Case Study: A Nanobody Against a DUF465 Domain-Containing Protein from Acidobacteriota

Target, DUF465 domain-containing protein, numbered sequentially: MASAVREQLLAHNDEFRRLSHEHTQYAQRLDSLTSKRYLSEDEKVEEVRLKKLKLRLKDEMEKLELQYKEQHHVA
Starting binder, a nanobody, also numbered sequentially: EVKLVESGGGLVQPGGSLRLSCAASGSISGLIKVGWYRQTPGKQRDLVADILITGFPFYGDSVKGRFTISRDNTKNTVYLQMNSLKPEDTAVYYCYGREDIGSHYWGQGTQVTVSS

In silico complex, binder last:
């Protein structure tokens, strides 16, 4: 049922859709970086920056979900 | 604060090519990601392509193999090379940038029209 709220936001909220897509992009890139034995200095910086950004975007998406639940009286 | 300015839009025949540019007013290195979204009337903005600061690209499924995104940090500019253009590519193309601290920026948009 959390997925029902997310489905509504993905269908009707541009910001949520963009946040969700960006979060997925960063997760995919991080997976590839984490699996490498050698990272360039730029990739090491990228990894740190993406981890922080991914968490921030997750928090933003959770805020939008909570707002939706409050507006639609969803538990 | 970063300002993003698009250029290179216009009218092109099907099968043709265009190159869009997005110039940043501040240092583009403060943007972990820069890319392009497009919008047709009555629809939401859809991802076209974007590129991370290290040069790692992402492409929307409908443009893979036809579009190439690149980044020139010395010129604070991101380019979108659009080849094999189709009428379905007709849209307003917006440059979009994301800072690692979470802030984001949109350009003003540039019209691309693919029509005979």
């Amino acid at each position: 049922m959390a997925s029902a709220v997310r489905e509504q936001l993905l269908a009707h909220n541009d910001e949520f859709r963009r946040l969700s897509h960006e979060h997925t992009q960063y997760a995919q890139r991080l997976d590839s970086l984490t699996s490498k034995r050698y990272l360039s200095e730029d990739e090491k910086v990228e990894e740190v920056r993406l981890k922080k950004l991914k968490l921030r975007l997750k928090d933003e998406m959770e805020k939008l979900e909570l707002q939706y639940k409050e507006q639609h009286h969803v538990a | 604060e970063v300002k993003l300015v698009e250029s290179g839009g216009g009218l092109v025949q099907p099968g043709g090519s265009l190159r869009l540019s997005c110039a940043a007013s501040g240092s583009i290195s403060g943007l972990i990601k820069v890319g392009w979204y497009r919008q047709t009337p009555g629809k939401q903005r859809d991802l076209v392509a974007d590129i991370l600061i290290t040069g790692f690209p992402f492409y929307g499924d409908s443009v893979k193999g036809r579009f190439t995104i690149s980044r020139d940090n010395t010129k604070n500019t991101v380019y979108l090379q659009m080849n094999s253009l189709k009428p379905e590519d007709t849209a307003v193309y917006y440059c979009y940038g994301r800072e690692d601290i979470g802030s984001h920026y949109w350009g003003q948009g540039t019209q691309v029209t693919v029509s005979s």

Both the complex structures and the binding outcomes described here were computed, the outcomes being inferred from the modelled interfaces; nothing was measured.

1. In the candidate with alanine in place of Lys33 and arginine in place of Gly102, predicted recognition of the target was about equal to that of the baseline, here the starting nanobody, which was kept. Lys33, in CDR1, had formed a salt bridge with the target's Glu22, a hydrogen bond to Gln25 and packing against Glu22 and Tyr26. Ala33 kept only a slight touch on Tyr26. In CDR3, Gly102 had lightly touched the target's Leu53 and Arg56, whereas Arg102 found no steady partner. Binder residues Leu52 and Thr54 gained contacts with Glu46, which may have offset the lost charge pairing.

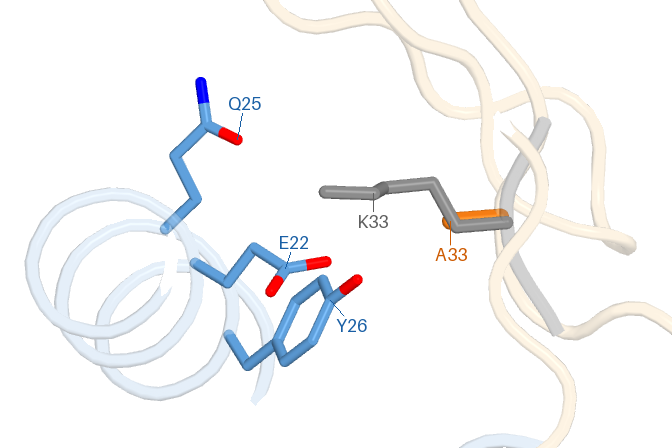
Alanine in place of Lys33, with the target's Glu22, Gln25 and Tyr26; the old side chain is gray, the new one orange and the target's residues blue. These views use one predicted model apiece and draw its polar contacts as dashes; the text follows the consensus of the predictions, so the two can differ.

2. Where arginine replaced Gly30 and alanine replaced Lys33, the binder's predicted affinity climbed, and this candidate became the baseline. Both positions lie in CDR1. Residue 30 went from grazing the target's Arg49 to hydrogen-bonding it through its backbone, so the arginine side chain itself has no evident role. Ala33 gave up the polar contacts of Lys33 but packed on Tyr26. Nearby, the binder's Ile32 reached Glu46, Leu52 packed on Tyr26, and Asp50 hydrogen-bonded to Tyr26. A small side chain at 33 may have allowed a closer fit around Tyr26, but the two mutations were not separated.

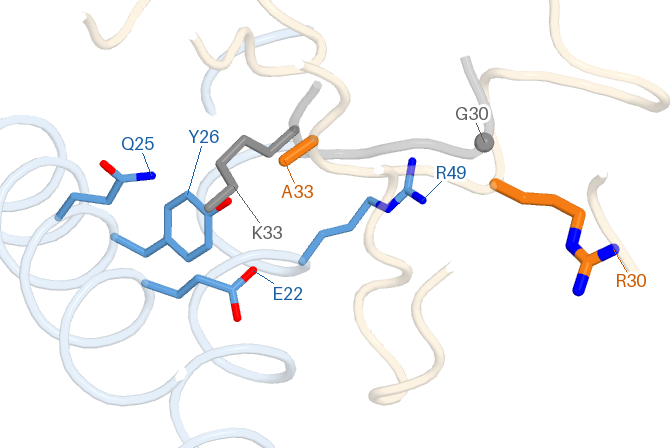
Alanine in place of Lys33 and arginine in place of Gly30, with the target's Glu22, Gln25, Tyr26 and Arg49.

3. Under tyrosine in place of Phe56 and tyrosine in place of Arg98, predicted affinity for the target went down, and the baseline stood. In CDR2, Tyr56 packed on the target's Arg29 just as Phe56 had. The larger change was in CDR3, where Arg98 had made salt bridges with Glu22 and Glu60 while resting on Leu53. Tyr98 packed on Glu22, Leu53 and Leu57 and hydrogen-bonded to Glu22, but, being neutral, could not replace the charge pairing, a likely part of the cost. The binder's Tyr96 also lost its contacts with Arg18 and Glu22.

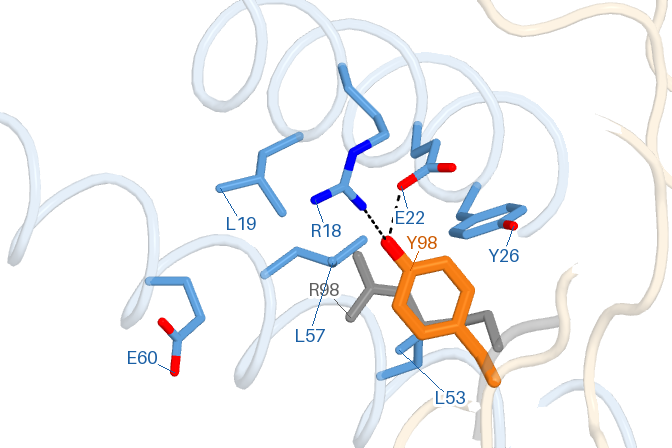
Tyrosine in place of Arg98, with the target's Arg18, Leu19, Glu22, Tyr26, Leu53, Leu57 and Glu60.

4. Valine in place of Ile32, isoleucine in place of Ala33 and isoleucine in place of Leu52 together appeared beneficial to binding in the prediction, and all three were carried forward. In CDR1, residue 32 moved its packing from the target's Glu46, Arg49 and Leu50 to Tyr26 and Leu53, while Ile33 covered Glu22 as well as Tyr26. In CDR2, Ile52 touched fewer residues than Leu52, settling on Gln25 and Tyr26. The binder's Asp50 and Phe58 both gained contact with His21. The bulkier Ile33 probably filled space that alanine had left, though the share of each mutation is unknown.

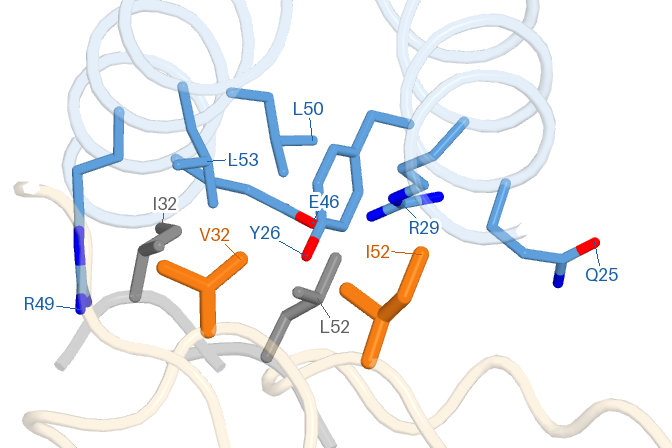
Isoleucine in place of Leu52 and valine in place of Ile32, with the target's Gln25, Tyr26, Arg29, Glu46, Arg49, Leu50 and Leu53.

5. Next came tyrosine in place of Arg98 with methionine in place of Gly102; relative to the baseline, predicted binding deteriorated sharply, and the pair was dropped. Arg98 had bridged to the target's Glu22 and packed on Glu22, Leu53 and Leu57, while Gly102 only grazed Leu53 and Arg56. The candidate gave no reliable modelled placement, so its new contacts cannot be read. Loss of the positive charge facing Glu22 is a plausible contributor, but Met102 may also have mattered.

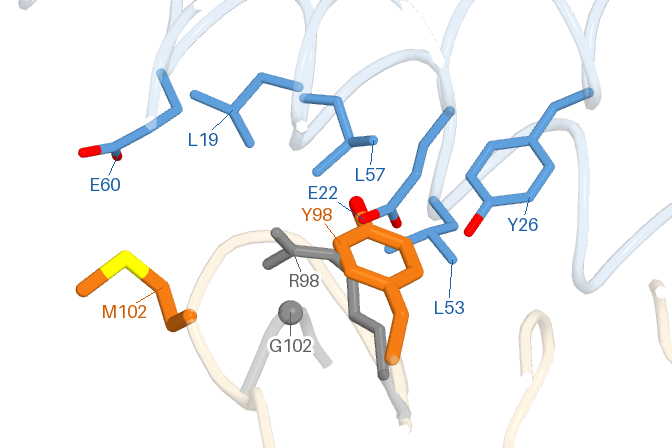
Tyrosine in place of Arg98 and methionine in place of Gly102, laid onto the earlier design's pose, with the target's Leu19, Glu22, Tyr26, Leu53, Leu57 and Glu60.

6. Binding strength for the candidate with leucine in place of Arg30, glycine in place of Asp100 and glutamine in place of Ile101 was predicted to be far lower than for the baseline, which remained. Asp100, in CDR3, had packed on the target's Arg49 and formed a salt bridge with it; Gly100 merely brushed Leu53 and Arg56. Gln101 gained a hydrogen bond to Arg56, and Leu30 had no steady contact. The binder's Ser29 also lost its backbone hydrogen bond to Arg49. Removing the acid that faced Arg49 probably hurt, although three mutations were made at once.

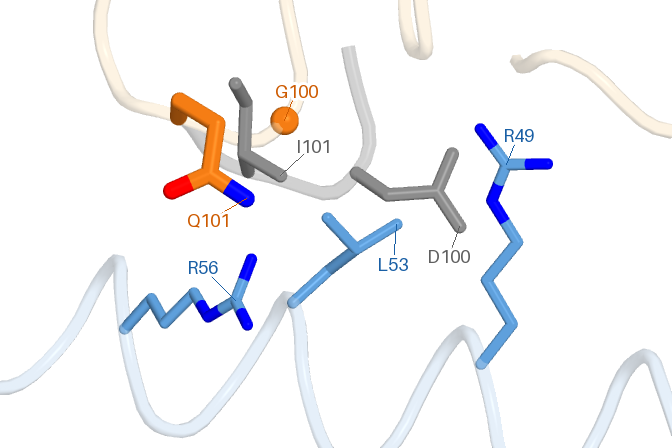
Glycine in place of Asp100 and glutamine in place of Ile101, with the target's Arg49, Leu53 and Arg56.

7. In the candidate with arginine in place of Tyr96 and isoleucine in place of Gly102, predicted recognition of the target was much poorer than in the baseline, and neither mutation was kept. Tyr96, in CDR3, had packed on the target's Arg18 and hydrogen-bonded to Glu22. No trustworthy pose emerged for the candidate. An arginine here would bring positive charge towards Arg18, a possible source of repulsion, but Ile102 cannot be excluded as a cause.

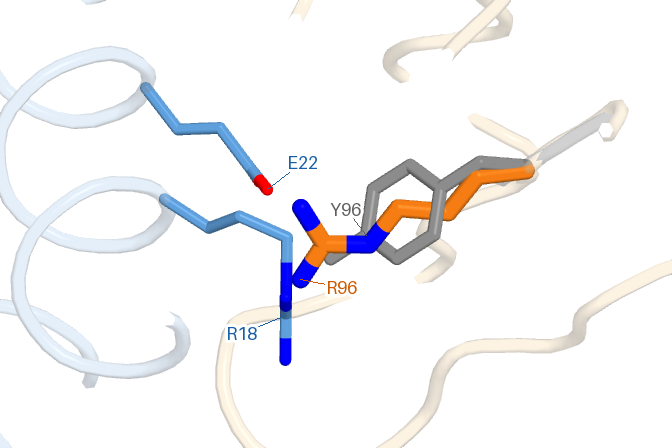
Arginine in place of Tyr96, laid onto the earlier design's pose, with the target's Arg18 and Glu22.

8. Where aspartate replaced Phe56, the binder's predicted affinity was roughly preserved, and the baseline did not change. Phe56, in CDR2, had packed its ring on the target's Arg29; Asp56 made no steady contact. Two binder neighbors took up Arg29 instead, Ile52 by packing and Thr54 through a backbone hydrogen bond. That substitution of contacts may explain why losing the aromatic ring cost so little.

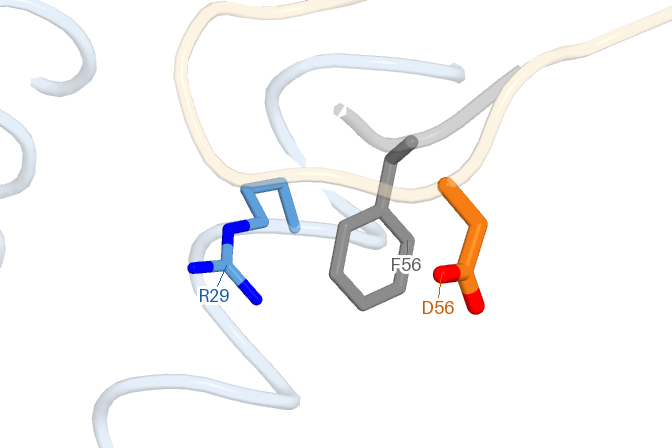
Aspartate in place of Phe56, with the target's Arg29.

9. Under tyrosine in place of Phe56 and leucine in place of Gly102, predicted affinity for the target held about steady, and the baseline was retained. Tyr56 kept the packing on the target's Arg29. Leu102 went beyond the light touch of glycine to pack on Arg56, Leu57 and Glu60, and the binder's Arg98 gained a salt bridge with Glu15. The contacts do not show why these additions brought no predicted benefit.

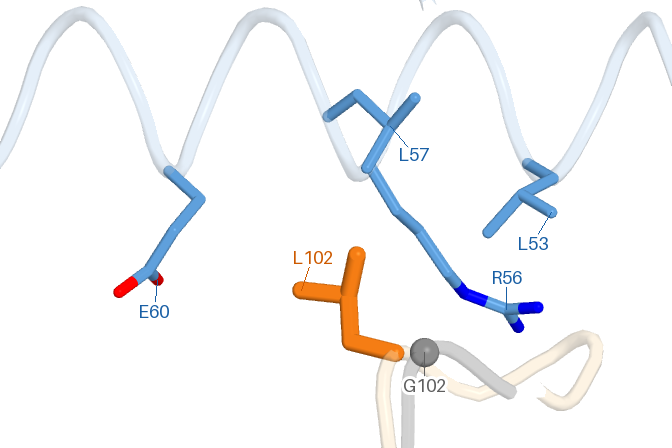
Leucine in place of Gly102, with the target's Leu53, Arg56, Leu57 and Glu60.

10. Serine in place of Asp50, proline in place of Ile53 and phenylalanine in place of Tyr96 appeared, as a set, strongly detrimental to binding in the prediction, and the baseline stayed. In CDR2, Asp50 had packed on and hydrogen-bonded to the target's His21; Ser50 hydrogen-bonded to Gln25 instead. Pro53 grazed Arg49 much as Ile53 had. Phe96 still packed on Arg18 but, without a hydroxyl, lost the hydrogen bond to Glu22. The two lost polar contacts may both have contributed.

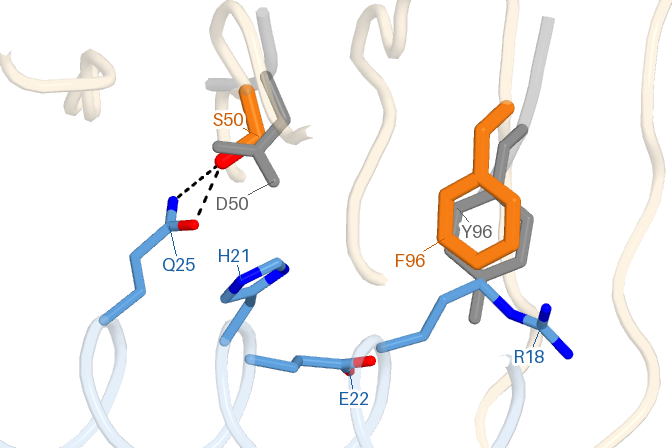
Phenylalanine in place of Tyr96 and serine in place of Asp50, with the target's Arg18, His21, Glu22 and Gln25.

11. Next came proline in place of Arg98, alone; relative to the baseline, predicted binding deteriorated severely, and the mutation was rejected. Arg98 had paired with the target's Glu22 and lain against Leu53 and Leu57. Proline has no charge to offer Glu22 and restricts the backbone, and either property could be responsible. No dependable pose was obtained, but as a single mutation this ties the loss to position 98.

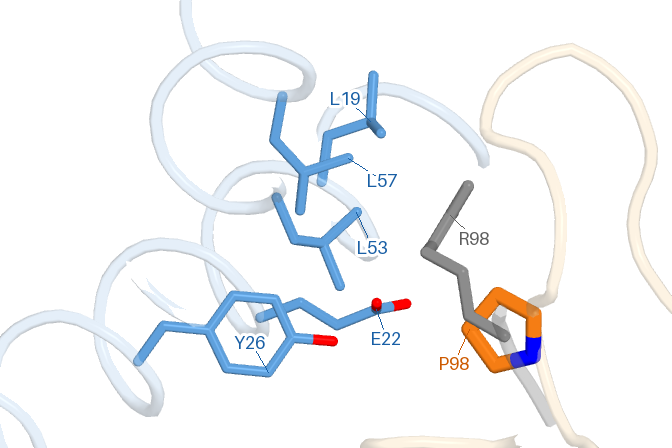
Proline in place of Arg98, laid onto the earlier design's pose, with the target's Leu19, Glu22, Tyr26, Leu53 and Leu57.

12. Binding strength for the candidate with valine in place of Ile52 was predicted to be about level with the baseline, which was kept. In CDR2, Val52 packed on the target's Gln25 and Tyr26, as Ile52 had, and also on Arg29. Elsewhere, the binder's Asp100 exchanged its salt bridge with Arg49 for one with Arg56. Valine and isoleucine are similar branched, nonpolar side chains, which fits the small effect.

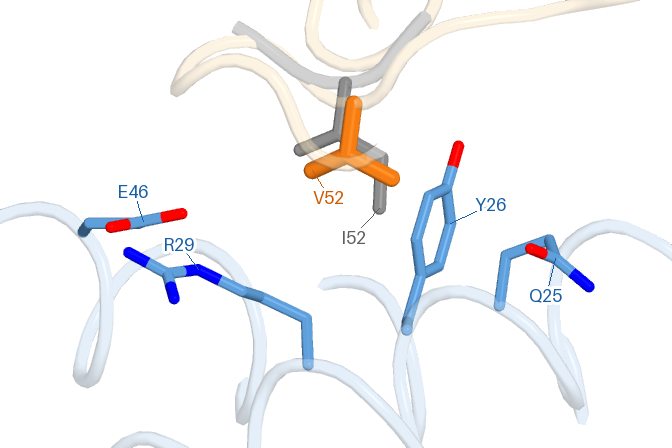
Valine in place of Ile52, with the target's Gln25, Tyr26, Arg29 and Glu46.

13. In the candidate with methionine in place of Val32 and asparagine in place of Phe58, predicted recognition of the target was poorer than in the baseline, which stood. Met32, in CDR1, kept the packing on the target's Tyr26 and Leu53 and added Arg49 and Leu50. In CDR2, Phe58 had packed on His21 and Gln25, but the smaller, polar Asn58 kept only Gln25. The lost aromatic surface may account for the decline, though the mutations were not tested apart.

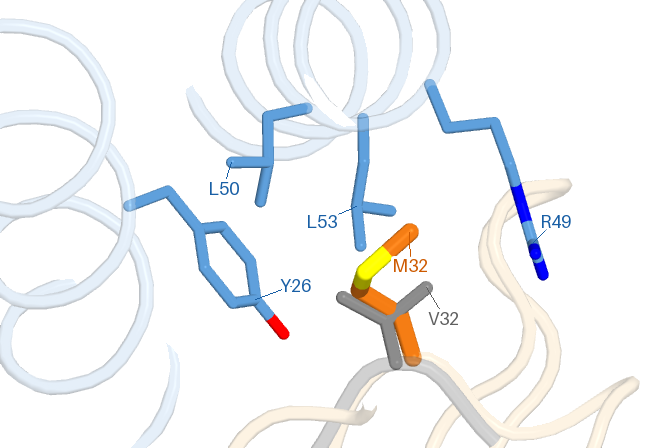
Methionine in place of Val32, with the target's Tyr26, Arg49, Leu50 and Leu53.

14. Where glutamate replaced His104, the binder's predicted affinity climbed, and the candidate became the new baseline. His104, in CDR3, had no steady contact with the target. Glu104 formed a salt bridge with Arg18, despite lying close to the like-charged Glu15. The pose also shifted: the binder's Thr54 packed on Leu50, Arg98 on Leu19 and Asp100 on Leu53, while Val32 and Ile33 left Tyr26. The new charge pairing is the simplest explanation, perhaps helped by the shift.

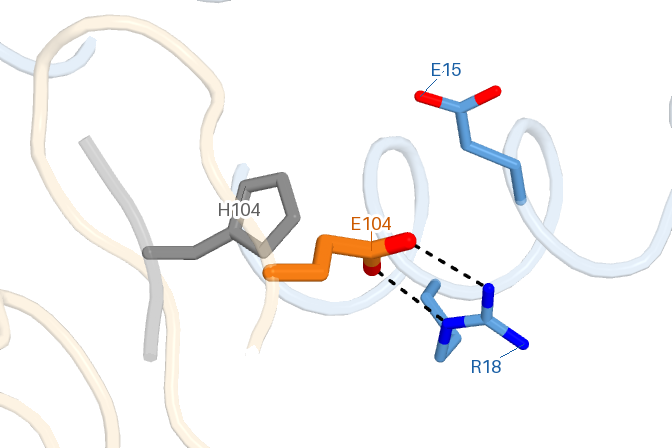
Glutamate in place of His104, with the target's Glu15 and Arg18.

15. Under glutamate in place of Asp50, leucine in place of Phe58 and valine in place of Tyr96, predicted affinity for the target went down steeply, and the baseline was unchanged. Asp50 had packed on and hydrogen-bonded to the target's His21, Phe58 had packed on His21 and Gln25, and Tyr96 had packed on Arg18. The model gave no reliable placement for the replacements. Losing two aromatic rings may have weakened the interface, but the effects cannot be divided among the three.

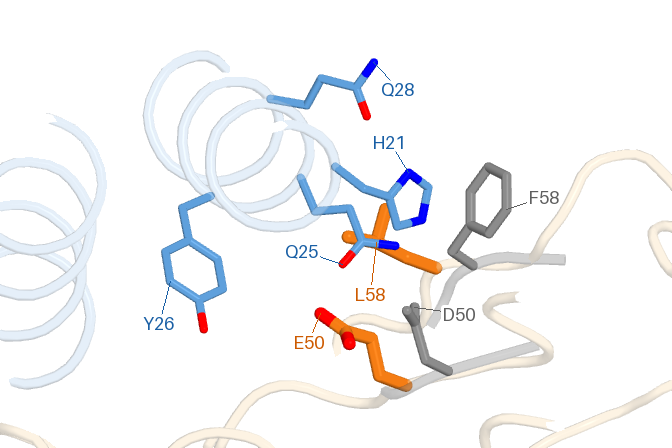
Leucine in place of Phe58 and glutamate in place of Asp50, with the target's His21, Gln25, Tyr26 and Gln28.

16. Proline in place of Gly102, a single mutation, appeared detrimental to binding in the prediction, and the baseline was kept. Gly102 had no steady contact in this pose, while Pro102 lightly touched the target's Leu53, Arg56 and Leu57. Meanwhile the binder's Thr54, Arg98 and Asp100 lost their packing on Leu50, Leu19 and Leu53. Proline is much less flexible than glycine, which may have disturbed the arrangement of CDR3.

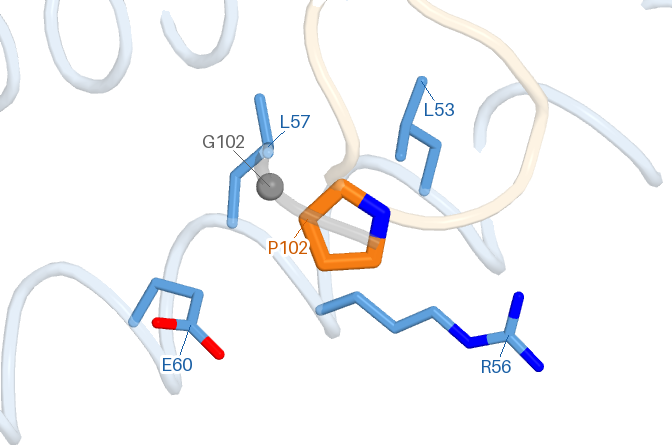
Proline in place of Gly102, with the target's Leu53, Arg56, Leu57 and Glu60.

17. Next came alanine in place of Ile33, leucine in place of Ile52 and tyrosine in place of Phe56; relative to the baseline, predicted binding deteriorated, and none was adopted. Ile33 had packed on the target's Glu22, whereas Ala33 packed on Tyr26. Leu52 spread over Tyr26, Arg29, Glu46 and Leu50, more than Ile52 had touched, and Tyr56 stayed on Arg29. The pose shifted, and the binder's Asp50 lost its hydrogen bond to His21. That loss may have outweighed the wider packing, but the contacts do not settle the matter.

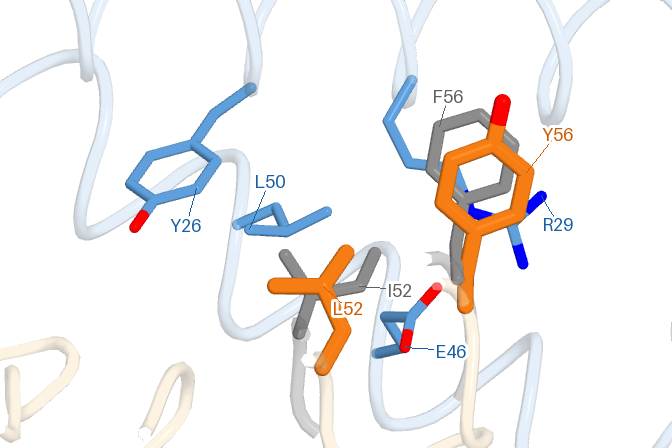
Leucine in place of Ile52 and tyrosine in place of Phe56, the old binder laid onto the new pose, with the target's Tyr26, Arg29, Glu46 and Leu50.

The best design overall was the candidate with glutamate at 104. It differs from the starting nanobody by Arg30, Val32, Ile33, Ile52 and Glu104, and its predicted binding is far better than the start's.

Final binder: EVKLVESGGGLVQPGGSLRLSCAASGSISRLVIVGWYRQTPGKQRDLVADIIITGFPFYGDSVKGRFTISRDNTKNTVYLQMNSLKPEDTAVYYCYGREDIGSEYWGQGTQVTVSS

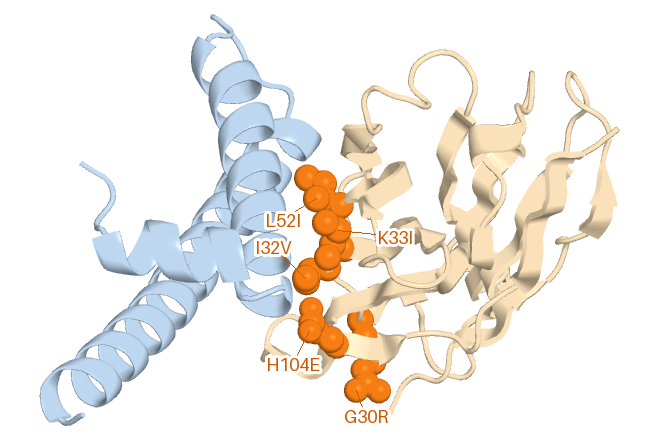
The whole final complex, with the target pale blue, the binder pale orange and the side chains that differ from the start shown as orange spheres.

What this target wants from a binder

The target offers a helical surface rich in charged side chains, with leucines among them, and the predictions favor a binder that matches both features. Position 98 has the clearest requirement: arginine, facing Glu22. Proline alone was severely damaging there, and tyrosine lost ground in both pairs that contained it. Glutamate at 104, facing Arg18, is supported by a single mutation. An acid at 100, able to pair with Arg49 or Arg56, also seems worth keeping, though its removal was tested only in company.

Around the target's Tyr26 and Glu22, the predictions favor nonpolar side chains at 33 and 52. Lysine at 33 proved dispensable despite its salt bridge, and isoleucine came with the better results. At 52, valine served about as well as isoleucine. Tyr96 beside Arg18, Asp50 beside His21 and Phe58 beside His21 and Gln25 look valuable, because every set that replaced them lost ground, but none was tested alone. Position 56 is tolerant: even aspartate cost little.

The predictions advise against proline at 102, where glycine remains the safest choice; larger side chains there never came with a gain. They also advise against giving up a well-matched charge at 98, and against judging a mutation by how many contacts it adds, since several candidates gained packing without any predicted benefit.